Interviewer: The target is an ArsR/SmtB family transcription factor from Heyndrickxia coagulans.

Target sequence: MTTSSPSENNGTPATLDEISFFGKALSEPMRIRILSLIARKEGVKAQEMAEKLDLNPATISRHLNILKNCKLITETKQKSHNIYFINHSEFRRWAKQLEGEQFLKVSD

Starting minibinder: MKTEEEKIKEINKKMKEELEKYYKQGASVKELFEVVKKIAKEGEKELGGLEEIYIILLIVGKYYLIELLKQ

Backbone model:
Amino acid sequence: MTTSSPSENNGTPATLDEISFFGKALSEPMRIRILSLIARKEGVKAQEMAEKLDLNPATISRHLNILKNCKLITETKQKSHNIYFINHSEFRRWAKQLEGEQFLKVSD
Amino acid sequence: MKTEEEKIKEINKKMKEELEKYYKQGASVKELFEVVKKIAKEGEKELGGLEEIYIILLIVGKYYLIELLKQ
């Protein structure tokens, strides 16, 4: 066992890595727009979002996959379509983590 | 009349620029996080008052803050 992990000096606990990963994904304005649409109308189809945002299907699919990988949305199959919901438990988790001073332990 | 996308871009830009400004002025990490919270709340109101938007903007602001601290 070694205690010389570089992550100790770079402030890379699991939470810091999550913030960097999630923050980078969310700094893209289009993904914030997508999250806003889903938050306003639960059970949104990808095609509905693509039409409203004037995006082609491949582009909306890429954004949705990124948001799914961040666990901020969930995907459910309804008949022949995928529909999307806000992952409310993940947002509640973030609300708790963001109120603490955990970020104060970043790299010193 | 600004589009929602333009509003989001402006909010993110303001978040990054204000954090950089206060950081260069010597603000503490605690003070910088207060700036994050203020701008995130302002952005939430501008984008229709969704709690999810507030949380998203807090994450983005905290990300910008972490990136500043790496410099």

Designer: Every structure and effect here is computed by a prediction model, not measured.

Interviewer: What happens with V29A? The binder's V29, in helix 2, rests against target F103 and L104.

Designer: Predicted affinity is about the same, so the starting design remains the reference. Alanine only grazes L104, suggesting that the valine's contacts contribute little.

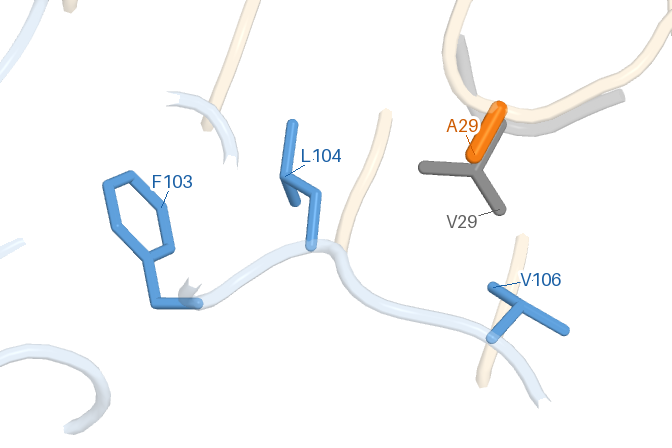
V29A beside target F103, L104 and V106, with the old side chain gray, the new one orange and target residues blue. Throughout, dashed lines are the polar contacts of just the one model drawn; the text follows the consensus of the predictions, so the two can differ.

Interviewer: And F33W, in the same helix? The phenylalanine touches target F103.

Designer: That is expected to enhance affinity, and this variant becomes the reference. Tryptophan keeps F103 and reaches target L98, although binder I59 loses L98 and V60 loses target S27. The broader ring probably covers this hydrophobic patch more fully.

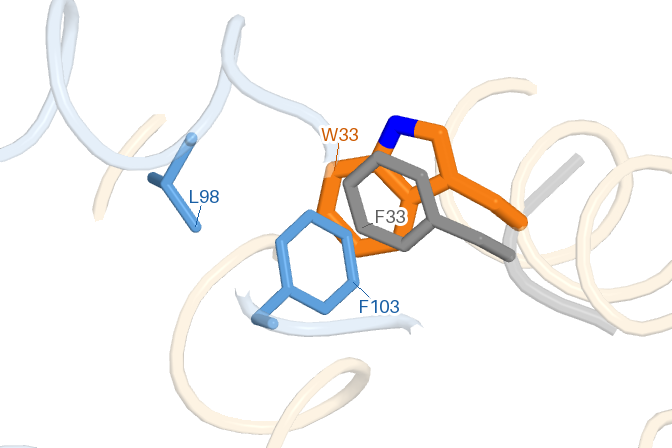
F33W with target L98 and F103.

Interviewer: In helix 3, binder I53 lies against target S36. What about I53Y?

Designer: A large reduction in affinity is expected, so isoleucine stays. Tyrosine packs against target I32 and S36 and hydrogen-bonds to the serine. Those added contacts don't explain the loss, though the ring may be too bulky here.

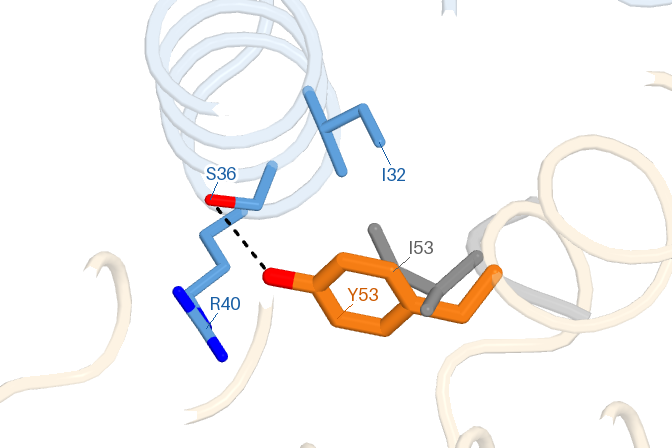
I53Y with target I32, S36 and R40.

Interviewer: Take W33I with I59M. The binder's W33 touches target L98 and F103, and its I59, in helix 3, meets F22, L26 and W94.

Designer: The pair is expected to reduce affinity and is dropped. I33 retains only F103, while methionine trades F22 for L98. Shrinking the tryptophan and leaving F22 are both plausible costs, but their effects can't be separated.

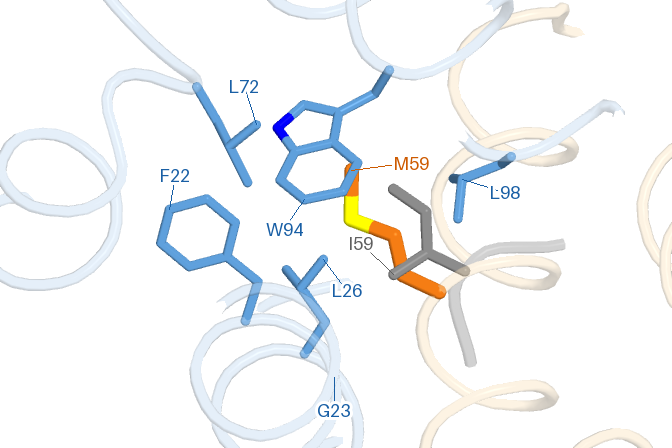
I59M with target F22, G23, L26, L72, W94 and L98.

Interviewer: How about L57F and I66V, both in helix 3? L57 has no consistent contact with the target, and I66 touches its I19.

Designer: Together they are expected to enhance affinity, and both enter the reference. F57 reaches target I32, V66 now lies against L16 and F103, and binder E5 meets target R33. Extra hydrophobic packing could account for the gain, though neither substitution can claim it alone.

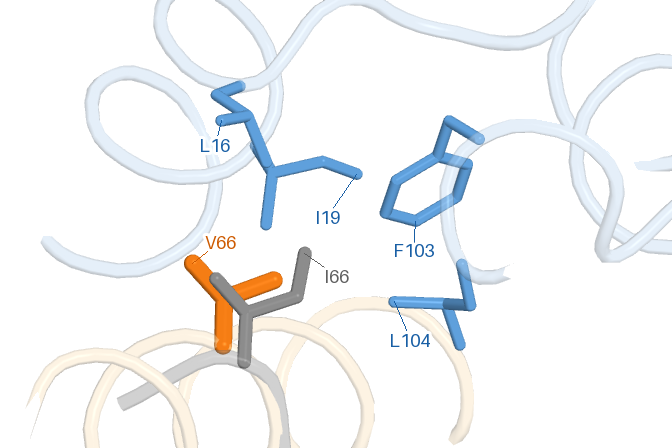
I66V with target L16, I19, F103 and L104.

Interviewer: Next, N12L with I56A. In the binder's helix 1, N12 only brushes target L26, S27, P29 and I32. In helix 3, I56 packs against target L26, I32, L35 and F91.

Designer: Affinity is expected to rise, making this the reference. Leucine settles against S27, P29 and I32. Alanine keeps only L26, but binder I53 picks up I32 and L35, and V60 regains S27. Leucine may suit that largely nonpolar surface, and alanine may let helix 3 sit closer. The gain belongs to the pair.

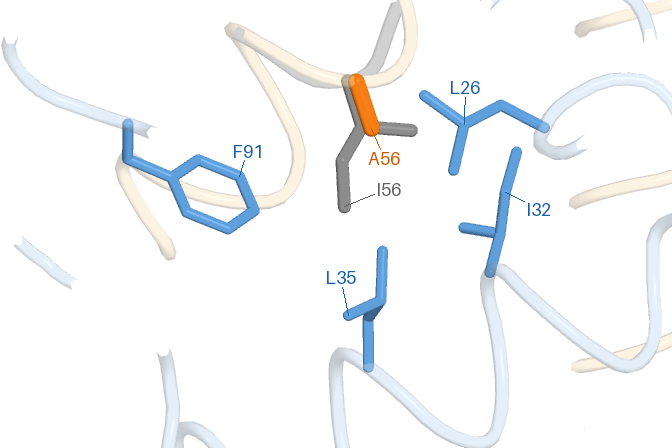
I56A with target L26, I32, L35 and F91.

Interviewer: Binder Y64, further along helix 3, just skims target S27. What does Y64F do?

Designer: It leaves predicted affinity essentially unchanged, and the reference stands. Phenylalanine makes no lasting target contact, so the hydroxyl seems dispensable.

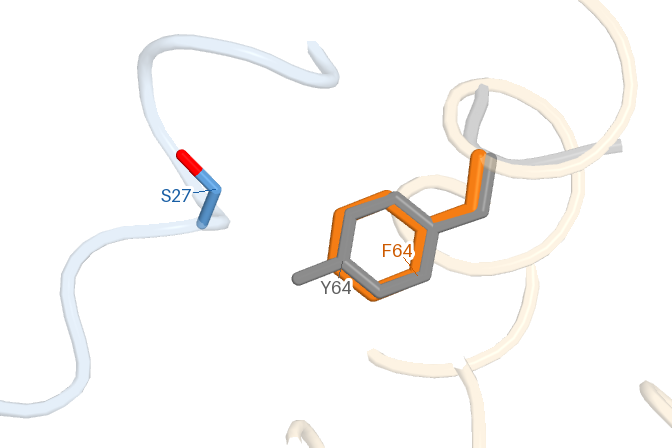
Y64F with target S27.

Interviewer: And L50I with K62I? L50, in the loop before the binder's helix 3, touches target S36, A39 and R40. K62, within that helix, touches target I19 and F103.

Designer: No real change in affinity is expected, and neither is kept. I50 loses A39, I62 adds L98, and binder E52 hydrogen-bonds to target H88. These shifts may cancel, or each may matter little.

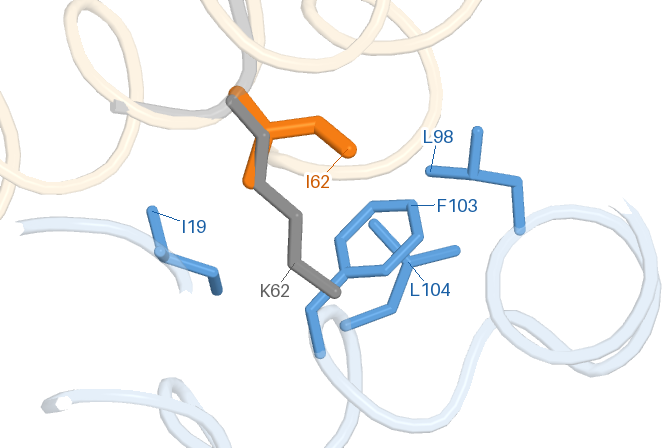
K62I with target I19, L98, F103 and L104.

Interviewer: What about I8Q plus I53R? The binder's I8, in helix 1, contacts target P29, I32 and R33, while I53 contacts I32, L35 and S36.

Designer: This variant is expected to reduce affinity, so both isoleucines remain. Glutamine hydrogen-bonds to the R33 backbone but loses P29. Arginine hydrogen-bonds to S36, loses L35 and brings its positive charge near target R40. Binder L47 also loses its backbone hydrogen bond to R40. Lost packing and repulsion probably outweigh the new bonds.

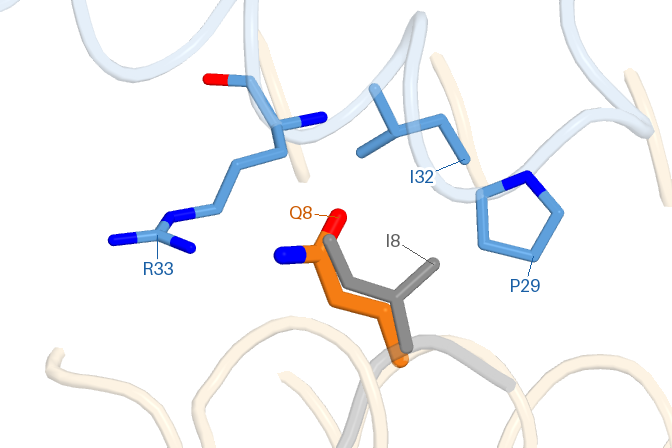
I8Q with target P29, I32 and R33.

Interviewer: Consider W33D with A56W. Binder W33 now covers target L98, F103 and L104, and A56 touches L26.

Designer: Expected affinity falls sharply, and the pair is discarded. Aspartate gives up the hydrophobic patch and sits near target E101, another negative charge. W56 contacts target L26, R31, I32, L35 and L67 and hydrogen-bonds to the L26 backbone, but binder I53 loses I32 and L35. Either the charge at 33 or crowding at 56 could be responsible, or both.

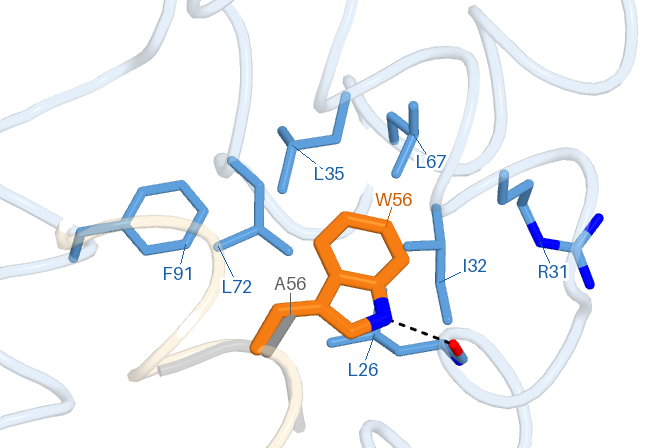
A56W with target L26, R31, I32, L35, L67, L72 and F91.

Interviewer: And I8W with I59Y? Binder I8 sits against target P29, I32 and R33, and I59 against F22, L26 and W94.

Designer: They are expected to reduce affinity greatly, so the reference holds. W8 loses R33, and Y59 gains I19 and L98 but loses L26. Elsewhere, binder L12 leaves target I32, and L50 leaves A39 and R40. One or both rings may be shifting the binder out of place.

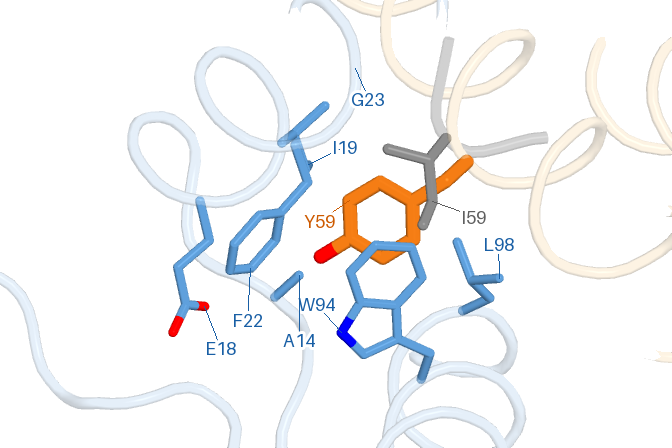
I59Y with target A14, E18, I19, F22, G23, W94 and L98.

Interviewer: The binder's F57 touches target I32. What comes of F57Y?

Designer: Predicted affinity holds level, and phenylalanine stays. Tyrosine also meets I32, presumably through the ring they share.

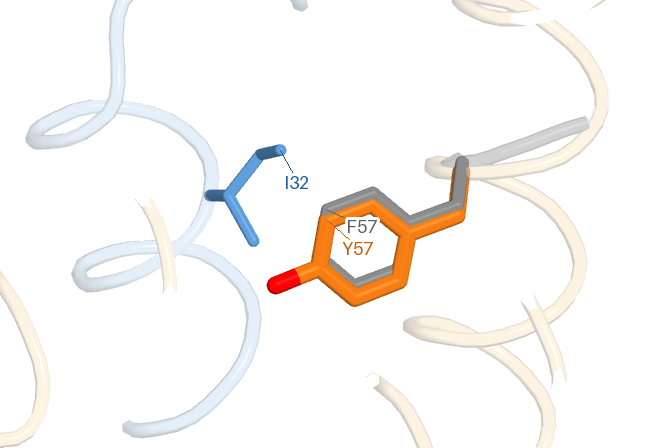
F57Y with target I32.

Interviewer: What about L12F, where the binder's leucine lies on target S27, P29 and I32?

Designer: Expected affinity is much the same, so leucine is retained. Phenylalanine touches the same residues, while binder F57 loses I32. There appears to be room for a ring, but no net benefit.

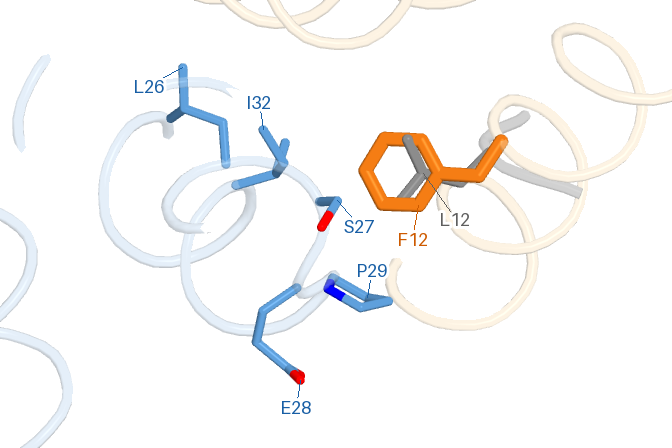
L12F with target L26, S27, E28, P29 and I32.

Interviewer: Early in helix 3, binder E52 touches target F91. How does E52I fare?

Designer: It is neutral for predicted affinity and isn't carried forward. Isoleucine keeps F91 and adds target L35, A39 and I86. The contacts don't explain why that extra packing brings no gain.

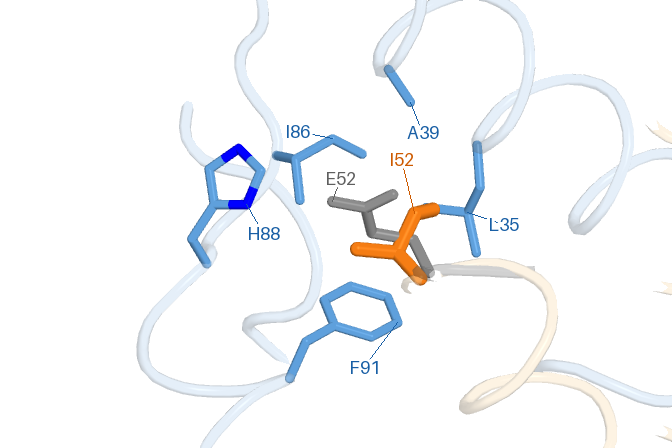
E52I with target L35, A39, I86, H88 and F91.

Interviewer: And V60F with V66L? In the binder's helix 3, V60 meets target L26 and S27, and V66 now meets L16 and I19.

Designer: Again, no appreciable change in affinity is expected, and both valines stay. F60 keeps the same partners, while L66 holds only I19. The added bulk seems tolerated without finding anything new to touch.

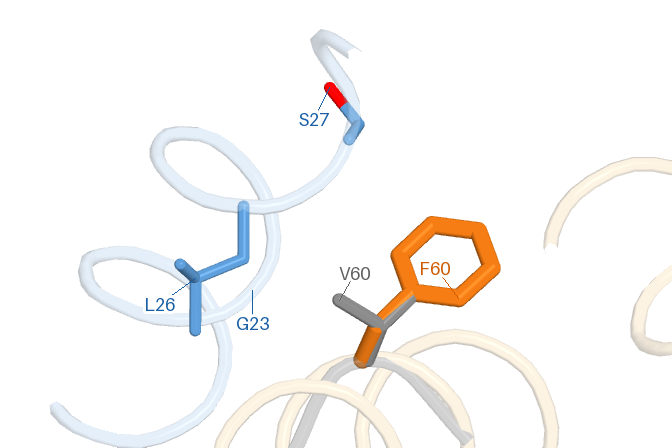
V60F with target G23, L26 and S27.

Interviewer: Then I8L with L50H? Binder I8 contacts target P29, I32 and R33, and L50 contacts S36, A39 and R40.

Designer: The combination is expected to reduce affinity and is set aside. Leucine keeps the partners of I8, while histidine loses its packing on S36, although binder L47 gains a backbone hydrogen bond there. The more polar histidine may fit poorly, but leucine's different shape could also matter.

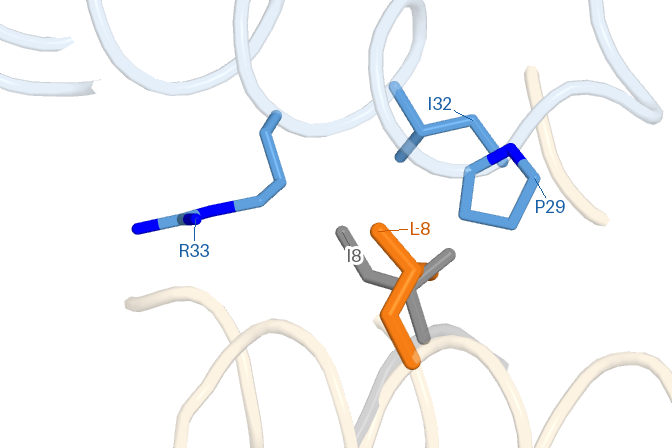
I8L with target P29, I32 and R33.

Interviewer: Which design comes out best overall?

Designer: The one carrying N12L, F33W, I56A, L57F and I66V. Its modelled interface is confident, and its predicted affinity is far above that of the starting design.

Final sequence: MKTEEEKIKEILKKMKEELEKYYKQGASVKELWEVVKKIAKEGEKELGGLEEIYIAFLIVGKYYLVELLKQ

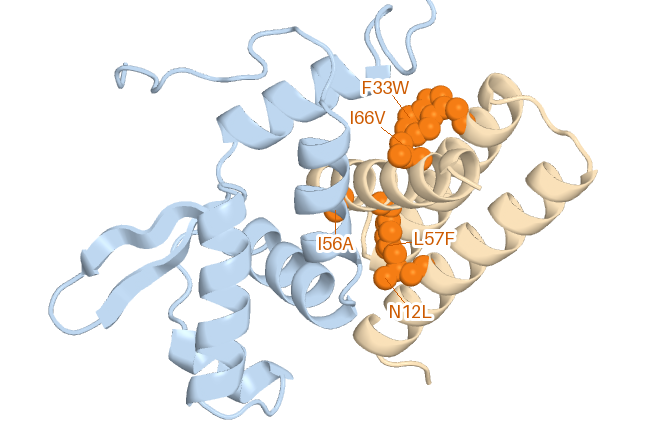
The final complex, with the target pale blue, the binder pale orange and side chains that differ from the start as orange spheres.

Interviewer: So what does this target want from a binder?

Designer: The predictions favor a mostly hydrophobic face with carefully sized side chains. The clearest single gain is tryptophan at binder position 33, over target L98, F103 and L104. Along helix 3, they favor isoleucine at 53 against target I32, L35 and S36, a small residue at 56 against L26, and isoleucine at 59 against F22, L26 and W94, with an aromatic at 57 and valine at 66.

Binder I8 and a leucine or phenylalanine at 12 cover target P29 and I32. Target R40 is held by packing from binder L50, a salt bridge from E4 and a backbone hydrogen bond from L47. Binder positions 29, 52 and 64 tolerate the substitutions tried.

Avoid tyrosine at binder position 53. With less certainty, since the evidence comes from paired substitutions, avoid large rings at 8, 56 and 59, histidine at 50, and like charges beside target R40 or E101. Extra contacts alone don't promise higher predicted affinity.